A phenylalanine on a strand of the target lies beneath the binder's first helix, with a cysteine and valines nearby and loops around the rim. The target is a bacterial protein containing the C-terminal domain of the capsular polysaccharide assembling protein CapF, and the binder is a helical minibinder of 91 residues. Every structure and binding outcome here is predicted from modelled complexes, and none is measured.

Target sequence: MGKVRRLAIGEKAWTDARGWVLNPLPLAGLEGKPLGNFHVASMQPGAIRGNHAHGSAAEWLLFCGGPAALIAGEEEILVSGTEPELFEIPPGLPHAIVNRSDREIFVVVFYEEKELQTAPAKLL

Starting binder: GEEEEEAAQRRPFAIVIAAMIAYLQQQAQSVSDPELRQQLYDMIDFLQEMLRLAASGEASAEDLREAVREGQAFINDYQRRRGGGDDDSSS

Predicted structure:
């Protein structure tokens, strides 16, 4: 139904010799809203996650590394991994992710509900 | 060279840690239990220190990966307790 949205991080994600500053919550429109769930997925080279759809709520994926791909509905979106990239998966949209690099990468996952209803949808 | 490769190895972990800090800070603002709020602040302090050490070159990518593991374990436990906090049976 809906389509995946790439949310611009732009220059609001920055680093210096002292560390990193990135707050994905305002970019997702969730500033001031307590999140029901936040977790980190580690992905070994070639690993695939997802192959499902969530019926009731949006889900956000922050890719921390790459190259990788997000398959969502009819789209294949390439993630370079040179910068963090944030995506919003609308309710009901089948999606899967794959690490196409030779290194471990991480995807930070968050959403408003404590749990998402999940149905299988094989894309990869 | 070696310094650029080491910094590149640390970058994905540092980004994850920064996102964890943002989540934990938001949770600390909404939690009413002062003991739980203090635990959130303690984890935030640990993660912020790890980012500082990475920036100064005193923490390796492996140190940051371990910090991600520790942060994730804390978040898993926190989310479990938060969900169970409304159930007073046997507590």
């Amino acid at each position: 139904m809906g389509k995946v949205r790439r949310l611009a991080i732009g220059e609001k994600a920055w680093t210096d010799a002292r560390g990193w500053v990135l707050n994905p919550l305002p970019l997702a429109g969730l500033e001031g809203k307590p999140l029901g769930n936040f977790h980190v997925a580690s992905m070994q080279p070639g690993a695939i996650r997802g192959n499902h759809a969530h019926g009731s709520a949006a889900e956000w994926l922050l890719f921390c590394g790459g190259p990788a791909a997000l398959i969502a509905g009819e789209e294949e979106i390439l993630v370079s991994g040179t910068e963090p990239e944030l995506f919003e998966i609308p309710p009901g949209l089948p999606h899967a992710i794959v690490n196409r690099s030779d290194r471990e990468i991480f995807v930070v996952v968050f959403y408003e509900e404590k749990e998402l209803q999940t149905a299988p949808a094989k894309l990869l | 060279g070696e310094e650029e490769e080491e910094a590149a190895q640390r970058r994905p972990f540092a980004i994850v840690i920064a996102a964890m800090i943002a989540y934990l800070q938001q949770q600390a603002q909404s939690v009413s239990d002062p003991e739980l709020r203090q635990q959130l602040y303690d984890m935030i302090d640990f993660l912020q220190e790890m980012l500082r050490l990475a920036a100064s070159g005193e923490a390796s990518a492996e140190d940051l990966r371990e910090a991600v593991r520790e942060g994730q374990a804390f978040i898993n436990d926190y989310q479990r307790r938060r969900g169970g906090g409304d159930d007073d049976s046997s507590s």

The working design begins as this binder, and each mutant is made from it and compared with it. It changes only when a mutation is adopted.

## Gln27 to Glu

The binder bearing Gln27 to Glu is predicted to engage the target more tightly than the working design does. On helix 1, Gln27 only grazes target Pro34 and Leu35. Glu27 hydrogen bonds to the Leu35 backbone, and binder Gln26 gains contacts with target Glu31 and Gly32. A carboxylate is a good acceptor for a backbone NH, so it may help secure this loop. Glu27 joins the working design.

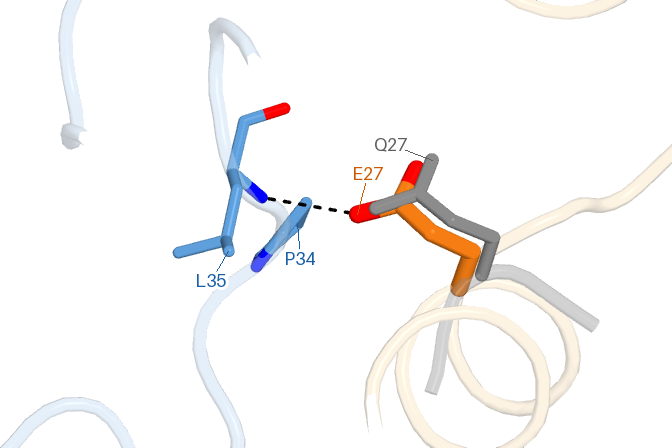
Gln27 to Glu beside target Pro34 and Leu35, with the old side chain gray, the new one orange and target residues blue. Each close-up shows one of several predicted models, with close polar atoms joined by dashes; some don't hold up in repeat predictions, and the text doesn't count them.

## Pro12 to Met

With the working design as the baseline, Pro12 to Met raises predicted affinity. Pro12, on helix 1, hardly reaches target Cys64, whereas Met12 lies against Cys64, Ile105 and Phe106. The long, flexible, nonpolar side chain probably fills space that proline leaves open, and restoring a backbone NH may also steady the helix. Met12 is adopted.

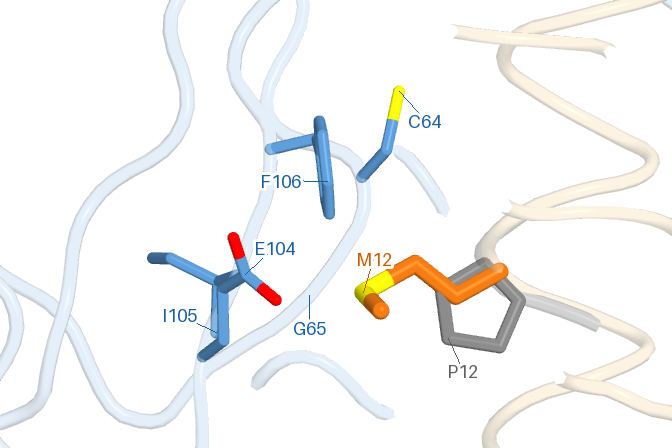
Pro12 to Met near target Cys64, Ile105 and Phe106.

## Gln9 to Asn

As for Gln9 to Asn, the binder is expected to bind about as well as before. Gln9, early in helix 1, has no lasting target contact, and the shorter Asn9 merely brushes target Arg103. Neither amide seems to contribute much, and Gln9 stays.

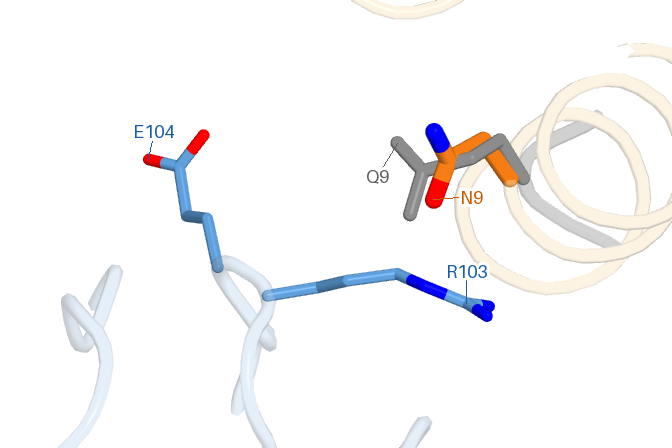
Gln9 to Asn near target Arg103 and Glu104.

## Ala55 to Glu

The binder bearing Ala55 to Glu holds the target about as tightly as the working design in the model. Ala55, on helix 2, rests against target Arg18. Glu55 only skims Asp16 and Gly19 and forms no salt bridge with the arginine, so its charge apparently finds no partner. Ala55 is kept.

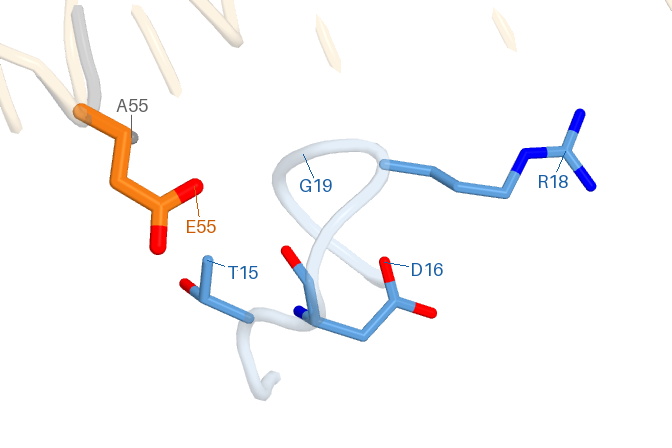
Ala55 to Glu beside target Asp16, Arg18 and Gly19.

## Gln26 to His

Gln26 to His keeps predicted affinity at baseline. From helix 1, Gln26 hydrogen bonds to the backbone of target Leu30, Gly32 and Lys33. His26 retains only the Lys33 bond, still touches Leu25 and adds Leu35, while binder Glu27 loses its hold on the loop. Ring packing may compensate, but the contacts do not clearly explain why these losses cost so little. Gln26 remains.

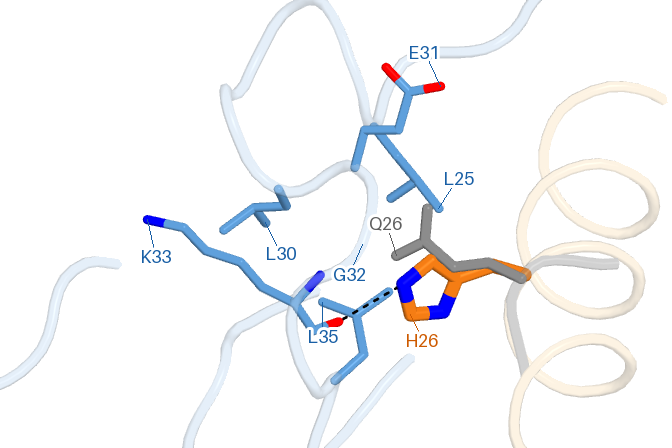
Gln26 to His beside target Leu25 and the loop from Leu30 to Leu35.

## Arg11 to Lys

With Arg11 to Lys, modelled binding ends up much as before. Arg11, on helix 1, forms a salt bridge with target Glu83 and a hydrogen bond to the Thr82 backbone. Lys11 preserves both and also leans on Trp20, as suits another long, positive side chain. The working design retains Arg11.

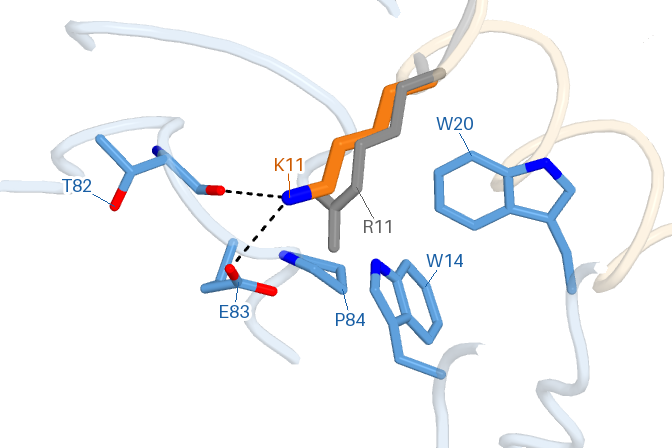
Arg11 to Lys near target Trp20, Thr82 and Glu83.

## Ile15 to Trp and Tyr23 to Phe

The binder bearing Ile15 to Trp and Tyr23 to Phe, both on helix 1, is predicted to engage the target more tightly than the working design. Ile15 touches target Cys64 and Pro84, and the broad indole of Trp15 extends that coverage to Thr82 and Glu83. Binder Arg11 loses its bonds to Thr82 and Glu83 as it does so. Phe23 sheds a hydroxyl and keeps the tyrosine's contacts with target Leu35 and Phe38.

Greater burial around Trp15 is a plausible explanation, but neither mutation is tested alone, so the gain belongs to the pair. Both are carried forward.

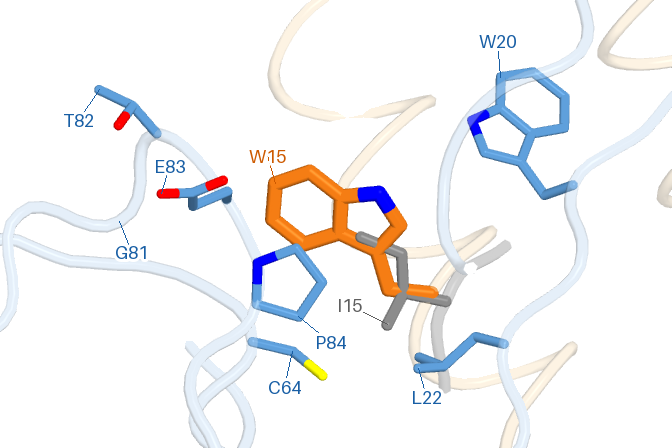
Ile15 to Trp among target Cys64, Thr82, Glu83 and Pro84.

## Ala18 to Leu

Against the working design, Ala18 to Leu leaves computed affinity about level. Ala18, on helix 1, meets target Leu22, and Leu18 reaches Trp20 as well. There is room for the larger group, but the added contact brings no evident benefit. Ala18 stays.

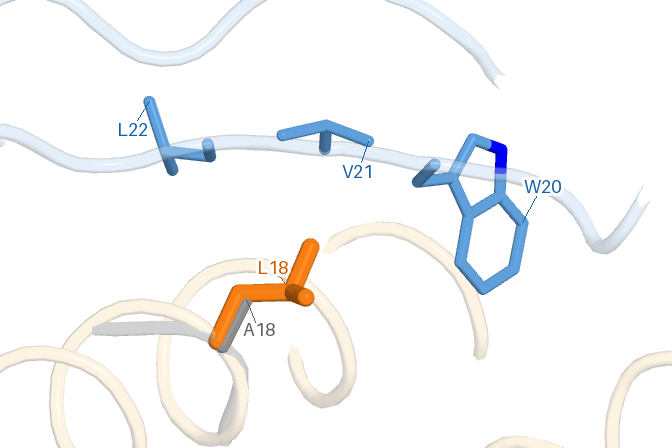
Ala18 to Leu beside target Trp20 and Leu22.

## Ala54 to Asp

As for Ala54 to Asp, predicted binding is essentially unchanged. Neither residue at this helix 2 position keeps a steady contact with the target, so the new charge probably faces solvent. Asp54 is not adopted.

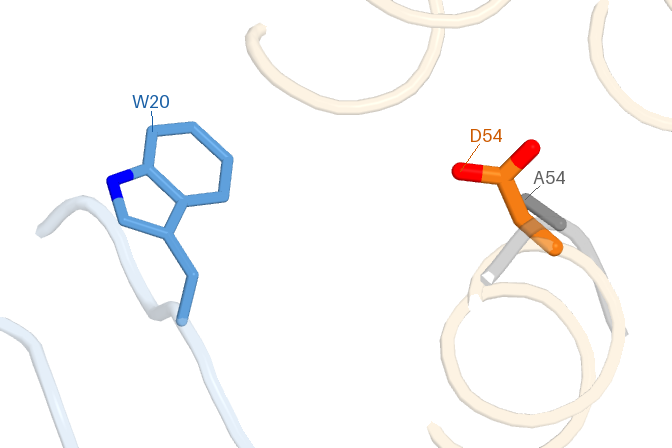
Ala54 to Asp, shown with target Trp20.

## Gly83 to Arg

The binder bearing Gly83 to Arg is expected to engage the target as tightly as the working design does. Gly83, late in helix 3, is in faint contact with target Lys114, and Arg83 just as faintly meets Asn37. The binder shifts on the target and its Gln79 settles against target Phe38, but the arginine finds no firm partner. Gly83 is retained.

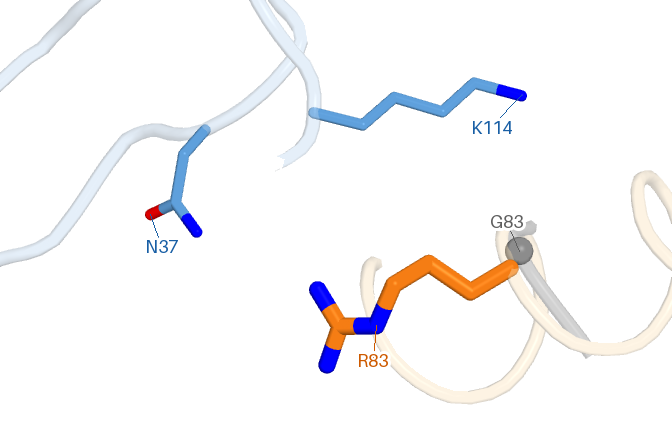
Gly83 to Arg near target Asn37 and Lys114.

## Val16 to Ile and Ala19 to Lys

With the working design as the baseline, Val16 to Ile together with Ala19 to Lys sharply lowers predicted affinity. Both sit in the middle of helix 1, where Val16 fits against target Val40, Cys64 and Phe106, and Ala19 against Pro24 and Val108. The mutant cannot be placed reliably on the target, so its contacts are unknown.

Lysine probably forces a long, charged side chain into a snug nonpolar space, and isoleucine's extra carbon may add crowding. Either mutation, or both, could be responsible, and neither is kept.

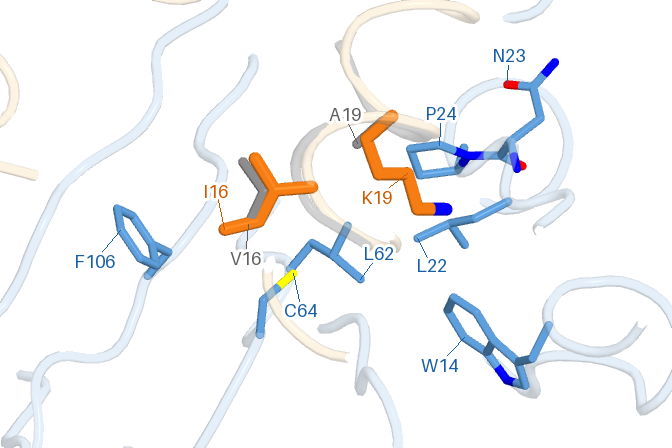
Val16 to Ile and Ala19 to Lys laid onto the earlier design's pose, near target Pro24, Cys64 and Phe106.

## Glu5 to Ala and Ala54 to Val

With Glu5 to Ala and Ala54 to Val, the binder is modelled to bind about as well as before. On helix 1, Ala5 gives up the glutamate's salt bridge with target Arg103. On helix 2, Val54 grazes target Trp20 where alanine had no lasting contact, and binder Leu51 also meets that ring. The salt bridge may be worth little, or the new packing may offset its loss. Both mutations are set aside.

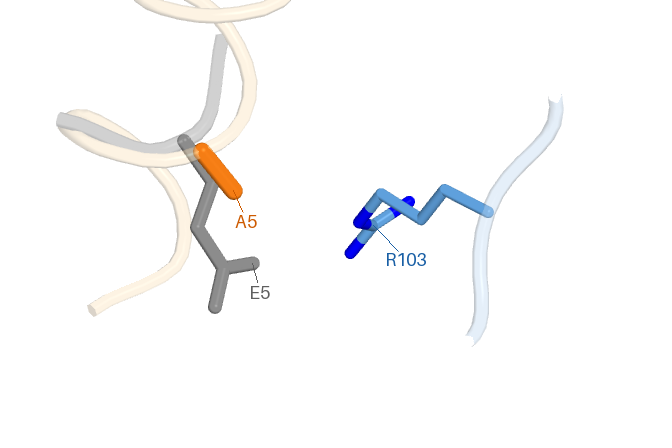
Glu5 to Ala beside target Arg103.

## Ala18 to Ser

The binder bearing Ala18 to Ser matches the working design in predicted grip on the target. Ser18 keeps the alanine's contact with target Leu22 and adds Val21. Since alanine, leucine and serine all fare alike, this position seems fairly indifferent to size and mild polarity. Ala18 remains.

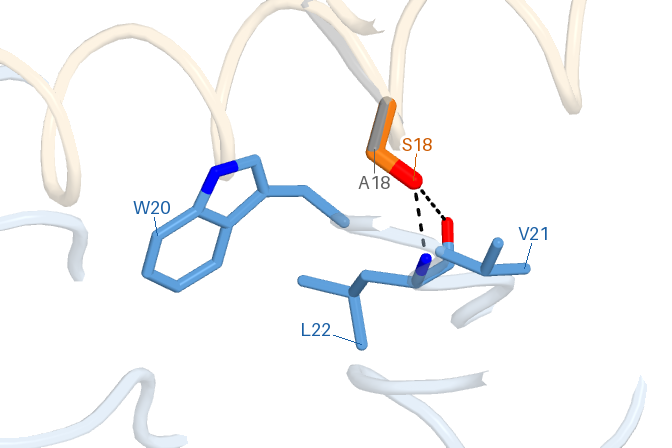
Ala18 to Ser beside target Val21 and Leu22.

## Ala55 to Arg

Ala55 to Arg holds computed affinity at baseline. Ala55 now only brushes target Ala17, while Arg55 hydrogen bonds to the Trp20 backbone. Such a bond at the rim may do little more than replace one to water. Neither charge has helped here, and Ala55 stays.

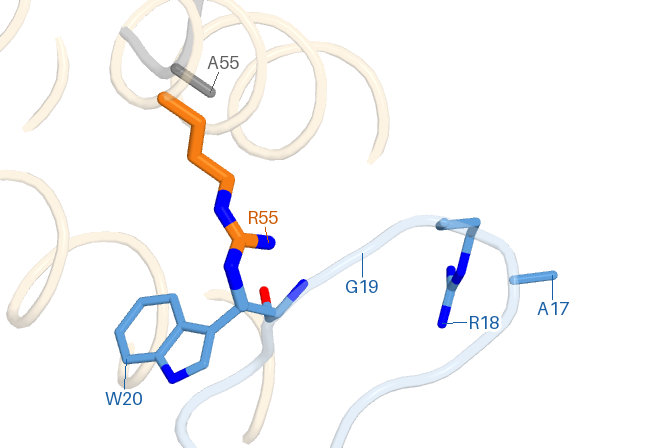
Ala55 to Arg near target Ala17 and Trp20.

## Arg65 to Asn

As for Arg65 to Asn, the binder ends up with about the same predicted binding. From helix 3, Arg65 forms a salt bridge with target Glu104 and lies against Phe106. The short, neutral Asn65 loses the bridge and scarcely reaches the ring, suggesting that these interactions add little net strength. Arg65 is kept.

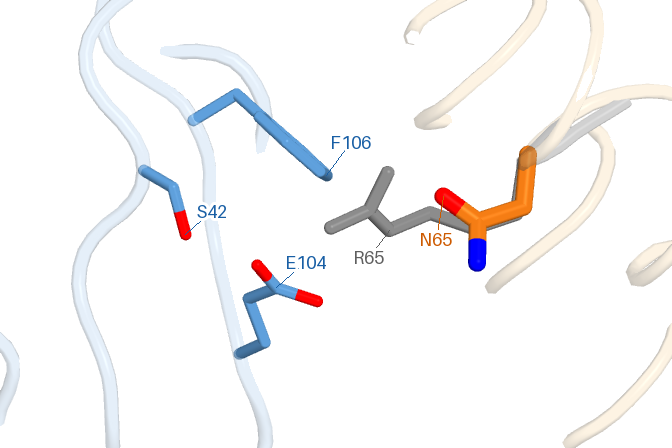
Arg65 to Asn near target Glu104 and Phe106.

## Phe23 to Leu

The binder bearing Phe23 to Leu is predicted to engage the target about as tightly as the working design. Phe23 contacts target Leu35 and Phe38. In a shifted pose, Leu23 keeps Phe38 and exchanges Leu35 for Leu25 and Phe110, while binder Leu24 and Glu27 also reach Phe38. This hydrophobic patch appears to accept an aliphatic group in place of a ring. Phe23 stays.

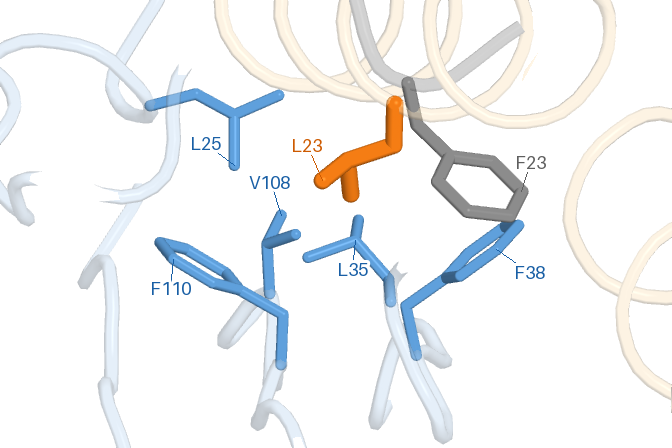
Phe23 to Leu among target Leu25, Leu35, Phe38 and Phe110.

## Val68 to His

Relative to the working design, Val68 to His leaves expected affinity about where it is. Both residues touch target Phe106 from helix 3, though in the mutant binder Arg65 leaves that ring and binder Met20 leaves target Val40. Histidine's flat face may be an adequate substitute for valine here. Val68 is retained.

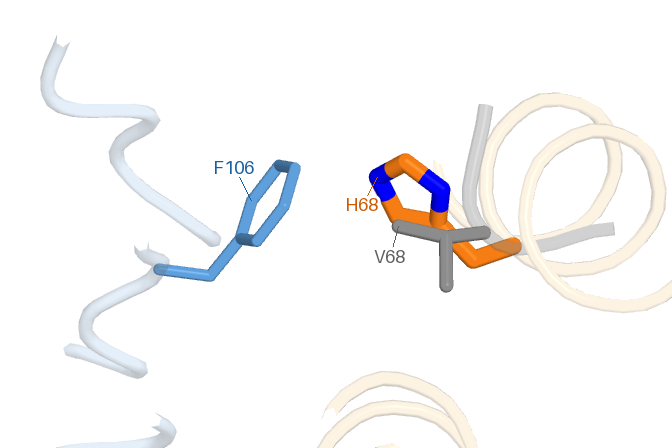
Val68 to His beside target Phe106.

## Arg11 to Lys and Gly83 to Asn

With Arg11 to Lys and Gly83 to Asn, modelled binding comes out about the same. Lys11 rests on target Trp20, which Arg11 now only skims, and Asn83 meets target Lys114 more fully than glycine does. Neither forms a hydrogen bond or salt bridge, and these peripheral contacts seem to add little. Neither mutation is adopted.

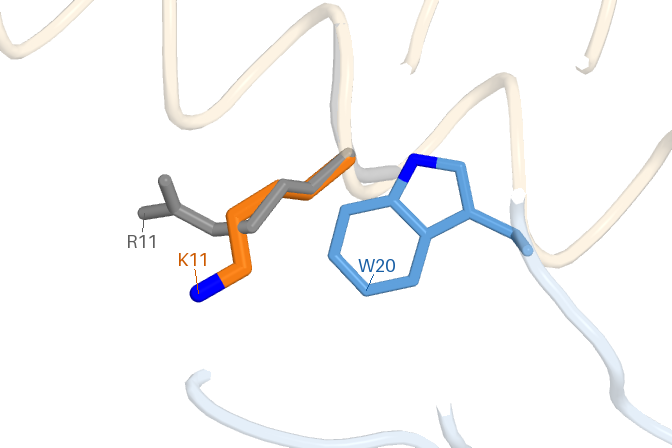
Arg11 to Lys beside target Trp20.

## The resulting design

The best design overall carries Pro12 to Met, Ile15 to Trp, Tyr23 to Phe and Gln27 to Glu, all on helix 1. It is predicted to bind far better than the starting binder, and its interface is modelled with confidence. The Glu27 hydrogen bond is not among its steady contacts, so the reason for that mutation's benefit remains uncertain.

Final binder: GEEEEEAAQRRMFAWVIAAMIAFLQQEAQSVSDPELRQQLYDMIDFLQEMLRLAASGEASAEDLREAVREGQAFINDYQRRRGGGDDDSSS

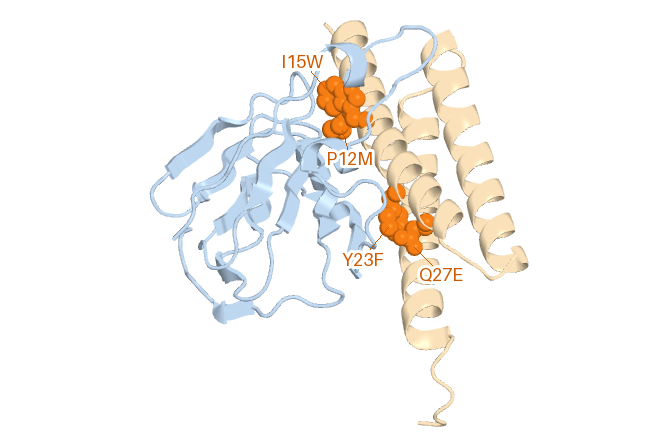
The whole final complex, with the target pale blue, the binder pale orange and side chains that differ from the start as orange spheres.

## What the target wants

The predictions favor a helix with a closely fitted nonpolar face. Binder position 12 suits a long, flexible hydrophobe such as methionine against target Cys64, Ile105 and Phe106. Tryptophan at 15, reaching target Thr82 to Pro84, is favored in combination with phenylalanine at 23, although leucine serves equally at 23 beside target Phe38. Between them, the models favor keeping valine at 16 and alanine at 19. Enlarging both while adding a charge at 19 is the change to avoid.

Along the target loop from Leu30 to Leu35, the predictions favor glutamate at binder position 27 and a hydrogen-bonding glutamine or histidine at 26. On helix 3, Gln72, Gln79 and Arg82 bond to the target backbone and Ile75 covers target Phe38, though none of these is varied. The substitutions tried at binder positions 5, 9, 11, 18, 54, 55, 65, 68 and 83 are tolerated without predicted gain, so extra charges and contacts around the rim look less promising than a good fit along helix 1.